Student: The target is the protein named "Bacteriocin-protection, YdeI or OmpD-Associated", possibly just one domain of it.

Target sequence: MTKREISGGMVHELPEDLKKALIAHPEALETWEDITPLARNEWICWVESAKKIATRNKRINWGCESLSEGKRRPCCWPGCPHR

Starting binder sequence: SKLSEEEKKRLERIIKSLEEVYFKNKSKLSKKIREKFLILAQVTMDILDDPEIGYKMLGEVRAISKEELEKMYEVVKDNKELRELIEELLKENQ

Predicted starting complex, target first:
Amino acid sequence: MTKREISGGMVHELPEDLKKALIAHPEALETWEDITPLARNEWICWVESAKKIATRNKRINWGCESLSEGKRRPCCWPGCPHR
Amino acid sequence: SKLSEEEKKRLERIIKSLEEVYFKNKSKLSKKIREKFLILAQVTMDILDDPEIGYKMLGEVRAISKEELEKMYEVVKDNKELRELIEELLKENQ
């Protein structure tokens, strides 16, 4: 099997746990590759800003669900310093 | 800007309940209603992680219409945590 190249963000590289989740959710991955590098950066930033690993895992799960629904950015999240 | 232990435990129960109810039922929901559950989940998680940031997002939860809340209620009414939350939101929507 060919190792998959998945697009990262503008500033943030795609972390392995989020990458594995996107591969496991084809509709989320489809949105991921359609959105802009800036939008991908916001998703990565939202996931990585979690203070606890349990929160991080929940953000990945709900993020993939949101991406599968066609959401292009995390809803209204004001916390990314790279905007 | 600090959550009490009681508030933190309630929010933890809410996000757990959302995981159980939403994913079990999402195939029966319209896209609009699924989107409202996604907003509720994100705001809950973000308040838990950092109340100063998460509480700024409450406007998105308050913007959920009465009609949308009633449809969400029918999905969650057998789950005590979510039923009570939706009932509170319905009261605020009056």

Tutor: Every structure and effect here comes from comparing computed models, and none is measured.

Student: Evaluate Leu18Gly with Asp49Gly: better binder, worse binder, or equivalent?

Tutor: A far worse binder, by prediction. In the starting design, Leu18 in the binder's first helix rests on the target's Trp62. Asp49 in the second helix forms a salt bridge with the target's Arg59 and a hydrogen bond to its Lys51 backbone. The variant has no reliable placement on the target. Glycine removes both side chains and tends to loosen helices, so either substitution could be responsible.

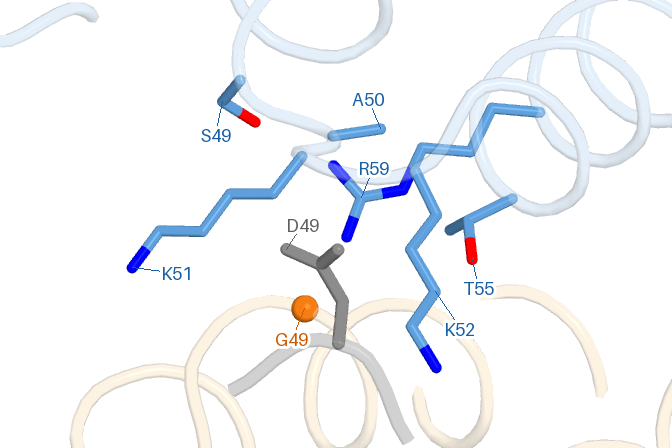
Asp49Gly near the target's Lys51, Thr55 and Arg59, with the old side chain gray, the new one orange and target residues blue. Only one of the repeated predictions is pictured each time, with dashes for its possible hydrogen bonds; only those that persist from model to model count as bonds in the text.

Student: Explain what Glu19Ile does to binding.

Tutor: It is predicted to impair binding severely. Glu19, in the first helix, pairs with the target's Lys58 and lies against its Trp62. Isoleucine leaves the docking uncertain, which suggests that a greasy side chain cannot replace this polar one.

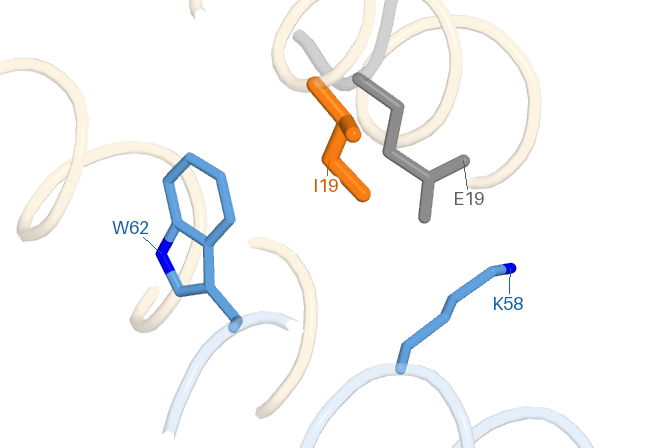
Glu19Ile beside the target's Lys58 and Trp62.

Student: After Glu19Asn with Asp46Pro, does the binder attach better?

Tutor: No, it is expected to attach less well, and no dependable complex emerges. Asparagine gives up the charge at position 19. Asp46, in the second helix, hydrogen-bonds to the target's Trp46 and pairs with its Arg59. Proline can do neither and may kink the helix, though the two effects cannot be separated.

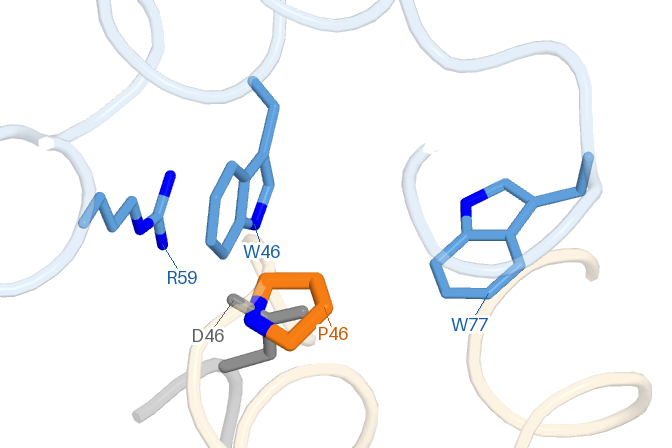
Asp46Pro near the target's Trp46, Arg59 and Trp77.

Student: Before I put Phe23Ile on the order sheet, does it hurt binding?

Tutor: Yes, predicted binding suffers badly. Phe23, in the first helix, covers the target's Trp62 and Glu65, and with isoleucine the model cannot settle on an arrangement. Both residues are hydrophobic, so the ring's broad, flat shape probably matters.

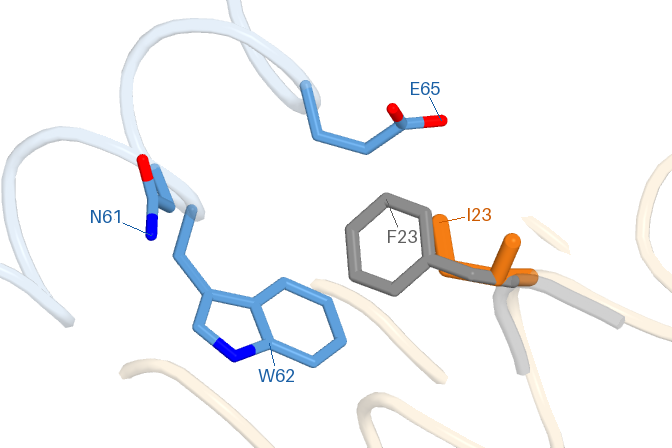
Phe23Ile beside the target's Asn61, Trp62 and Glu65.

Student: Rate Asp46Tyr as a modification.

Tutor: Very harmful, the prediction says, with no trustworthy docking. A small acid that engages the target's Trp46 and Arg59 becomes a bulky neutral ring. Lost charge pairing and crowding are both plausible causes.

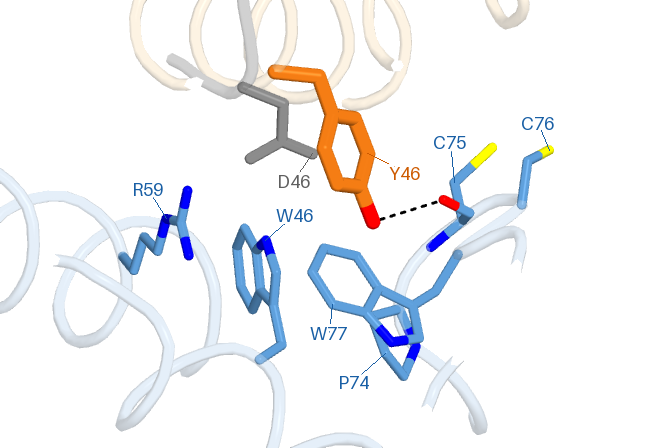
Asp46Tyr near the target's Trp46, Arg59 and Trp77.

Student: Is Arg34Ser a better, worse or equivalent binder?

Tutor: Much worse, as modelled. Arg34 reaches from the second helix to lie against the target's Glu69 and form a salt bridge. Serine is short and uncharged, which may explain why the binder's position becomes uncertain.

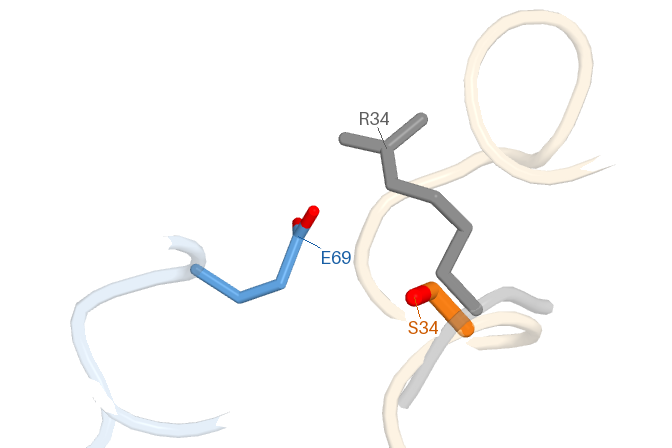
Arg34Ser beside the target's Glu69.

Student: What does Leu18Met with Phe23Ser do to binding?

Tutor: The pair greatly impairs predicted binding and yields no convincing complex. Both original residues touch the target's Trp62. Methionine stays hydrophobic, whereas serine discards the ring. Given Phe23Ile, I suspect the serine, but Leu18Met is untested alone.

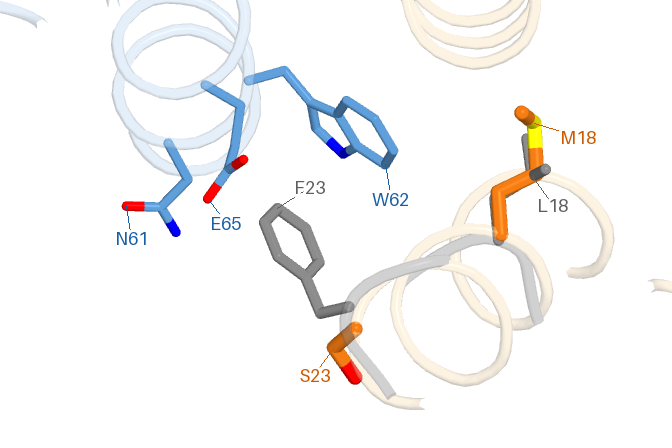
Leu18Met and Phe23Ser, with the target's Asn61, Trp62 and Glu65.

Student: Does the binder attach better after Ile15Glu?

Tutor: No, it is predicted to attach about as before. Ile15, in the first helix, touches the target's Lys58 and Trp62. Glutamate loses Trp62 but stays against Lys58 and adds a salt bridge to it, apparently an even trade. The starting design remains the running best.

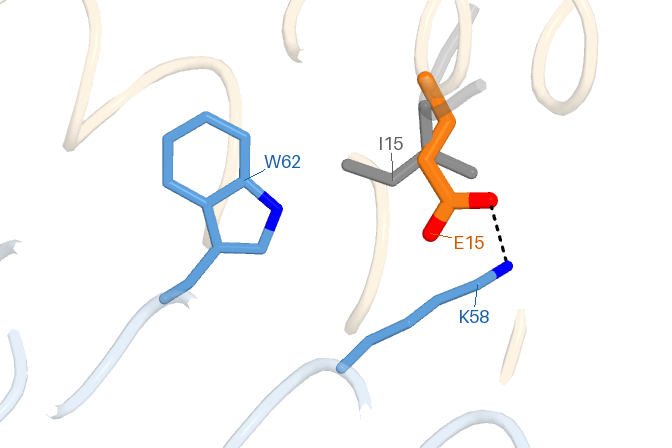
Ile15Glu beside the target's Lys58 and Trp62.

Student: Would ordering Leu38Thr cost me any binding?

Tutor: Yes, binding is expected to suffer. Leu38, in the second helix, nestles among the target's Trp62, Glu65, Ser66 and Glu69. Threonine gives no reliable docking, perhaps because it is too small and polar to fill that space.

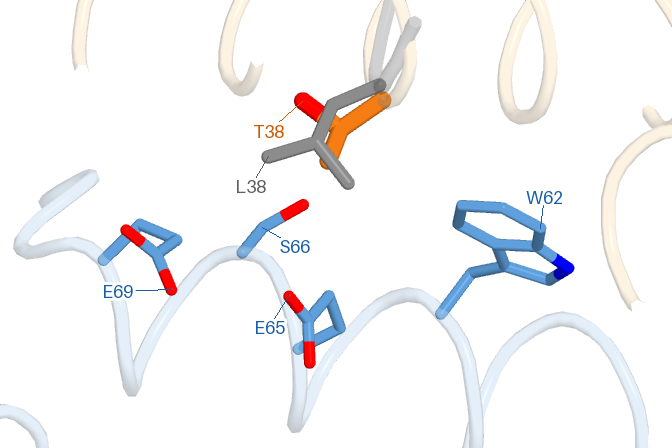
Leu38Thr among the target's Trp62, Glu65, Ser66 and Glu69.

Student: How do you rate Lys8Glu?

Tutor: Beneficial, by prediction. Lys8, early in the first helix, puts a positive charge near the target's Lys52. Glutamate turns that likely repulsion into a salt bridge. This variant becomes the running best, and Glu8 is carried forward.

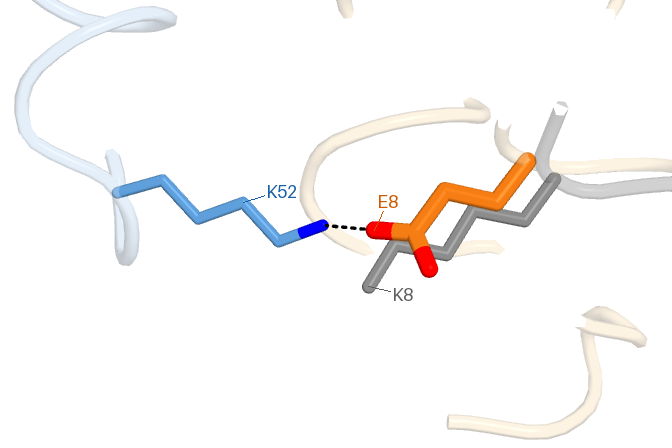
Lys8Glu beside the target's Lys52.

Student: Evaluate Lys31Ser with Ile53Met against the running best.

Tutor: A better binder in the model. Lys31, in the second helix, forms a salt bridge and a backbone hydrogen bond with the target's Glu69, while Ile53, in the third, touches its Pro78. Neither replacement keeps a steady contact. Instead, the binder's Tyr22 moves its hydrogen bond from the target's Glu65 to Glu69, and Arg34 gains a salt bridge to Glu65. That rearrangement may help, but the contacts give no clear explanation, and neither substitution can take the credit. Both join Glu8 in the running best.

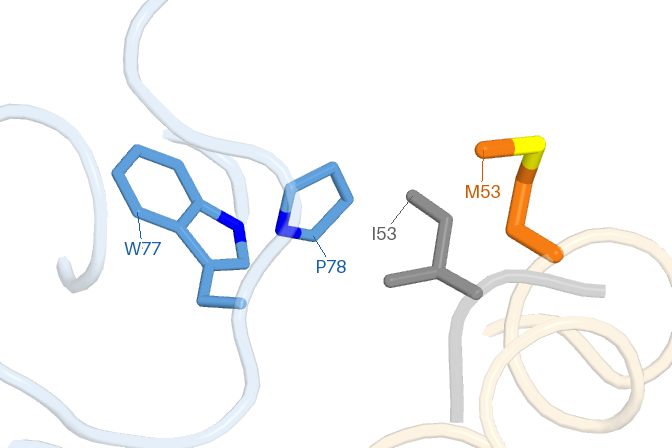
Ile53Met near the target's Trp77 and Pro78.

Student: Explain the effect of Leu38Ala with Asp49Asn.

Tutor: Predicted binding falls sharply, and the docking becomes uncertain. In the running best, Leu38 touches the target's Trp62 and Cys75, while Asp49 hydrogen-bonds to its Thr55 and the backbone of Lys51 and Lys52. Alanine probably leaves a gap, and neutral asparagine may hold those backbone groups less firmly. Either could account for the loss.

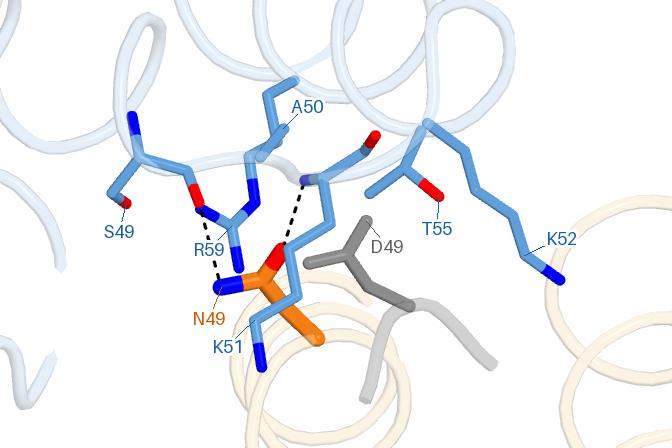
Asp49Asn near the target's Lys51, Lys52 and Thr55.

Student: With Phe23Glu and Met57Leu, does the binder attach better?

Tutor: No, far less well by prediction, with no credible placement. Phe23 now lies across the target's Asn61, Trp62 and Glu65, whereas Met57, in the third helix, only grazes its Cys76. Removing the ring and putting an acid beside Glu65 seems the likelier cause, although the pair cannot prove it.

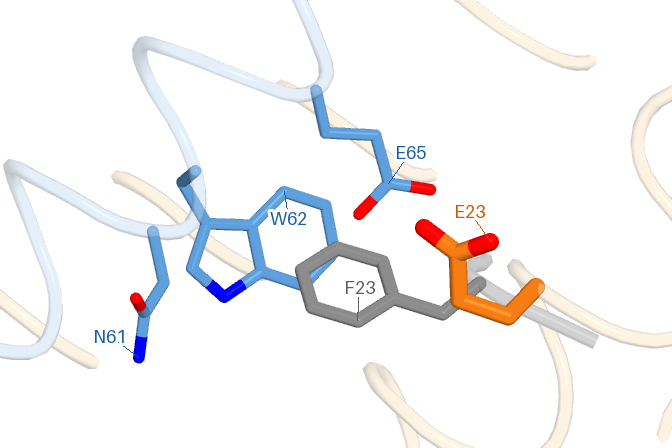
Phe23Glu beside the target's Asn61, Trp62 and Glu65.

Student: Before Arg34Met goes on the order sheet, does it hurt binding?

Tutor: Yes, the computed loss is large. Arg34 bridges to both Glu65 and Glu69 on the target, but methionine merely brushes Glu69. Since short serine and long methionine both fare badly, positive charge is probably what counts.

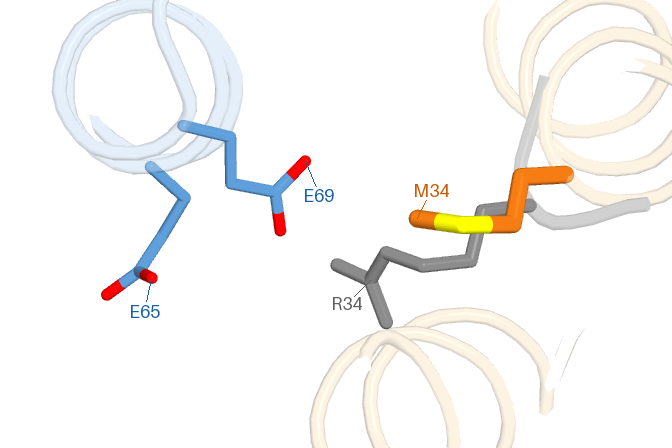
Arg34Met beside the target's Glu65 and Glu69.

Student: Rate Ile15Lys with Ser65Thr.

Tutor: Very harmful, according to the model, which finds no dependable complex. The binder's Ser65 sits in a loop without steady target contact, while Ile15 touches the target's Lys58 and Trp62. Lysine there could repel Lys58, consistent with glutamate being tolerated, but an effect of Ser65Thr cannot be excluded.

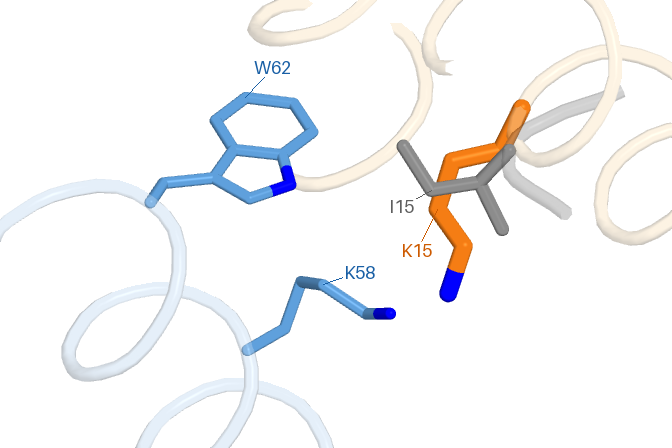
Ile15Lys beside the target's Lys58 and Trp62.

Student: Glu19His with Leu38Gln: better, worse or equivalent?

Tutor: A worse binder, as predicted. Glu19 pairs with the target's Lys58 and hydrogen-bonds to its Trp62, whereas histidine hardly reaches Trp62. Gln38 trades leucine's contacts with the target's Trp62 and Cys75 for hydrogen bonds to its Glu69 and Lys71. The binder's Ile15 and Leu18 also lose touch with Trp62. The new polar contacts apparently cannot make up for uncovering that ring.

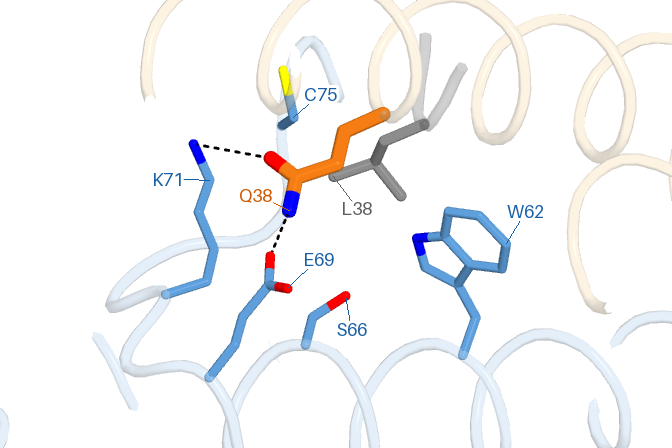
Leu38Gln among the target's Trp62, Glu69, Lys71 and Cys75.

Student: Explain what Leu38Phe does to binding.

Tutor: It enhances predicted binding. Where leucine touches the target's Trp62 and Cys75, phenylalanine reaches Trp46, Trp62, Ser66 and Lys71. The larger ring probably fills space that threonine, alanine and glutamine cannot. Elsewhere, the binder's Ile39 meets the target's Trp77, Glu12 replaces Glu19 as the partner of the target's Lys58, and Tyr22 leaves the target's Glu69 and touches Ser66. This variant becomes the running best.

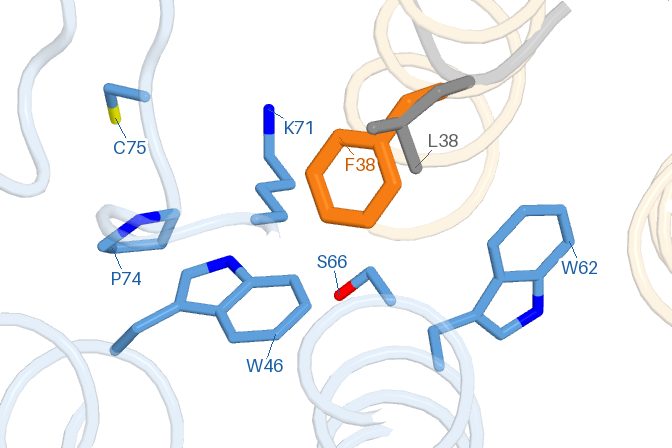
Leu38Phe among the target's Trp46, Trp62, Ser66 and Lys71.

Student: Which design is best overall?

Tutor: That one, which carries Lys8Glu, Lys31Ser, Ile53Met and Leu38Phe. Its interface is modelled with confidence, and it is predicted to bind far better than the starting design.

Final binder sequence: SKLSEEEEKRLERIIKSLEEVYFKNKSKLSSKIREKFFILAQVTMDILDDPEMGYKMLGEVRAISKEELEKMYEVVKDNKELRELIEELLKENQ

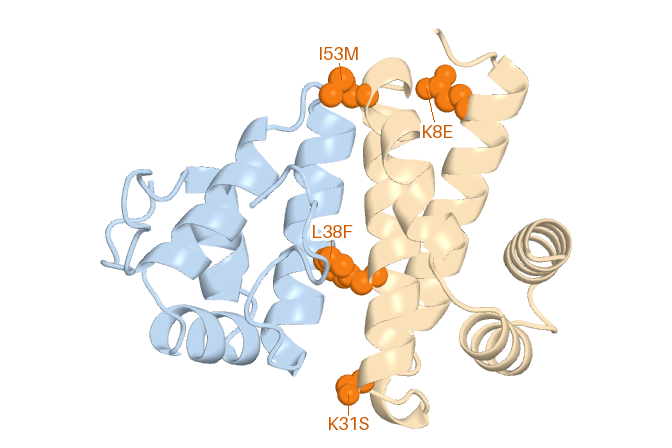
The whole final complex, with the target pale blue, the binder pale orange and side chains that differ from the start as orange spheres.

Student: So what does this target want from a binder?

Tutor: The predictions favor a close, largely hydrophobic cover over the target's Trp62, supplied by the binder's Ile15, Leu18, Tyr22, Phe23, Phe38, Ala41 and Met45. Aromatic rings suit positions 23 and 38, and Phe38 and Met45 also reach the target's Trp46.

Around that core, they favor complementary charges. The binder's Arg34 faces the target's Glu69, Asp46 faces its Arg59, and Asp49 hydrogen-bonds to its Thr55 and the backbone of Lys51 and Lys52. Glu19 is worth keeping, even though it ends up hydrogen-bonded to Trp62 without its salt bridge. Glutamate beats lysine at position 8, although its bridge to Lys52 is absent from the final model, so relieving repulsion may be the main benefit.

The predictions argue against shrinking position 23 or 38, neutralizing Arg34, putting a bulky ring at 46 or making position 19 hydrophobic. Glycine or proline within the contacting helices, and lysine at 15, also look risky, though those appear only in paired substitutions.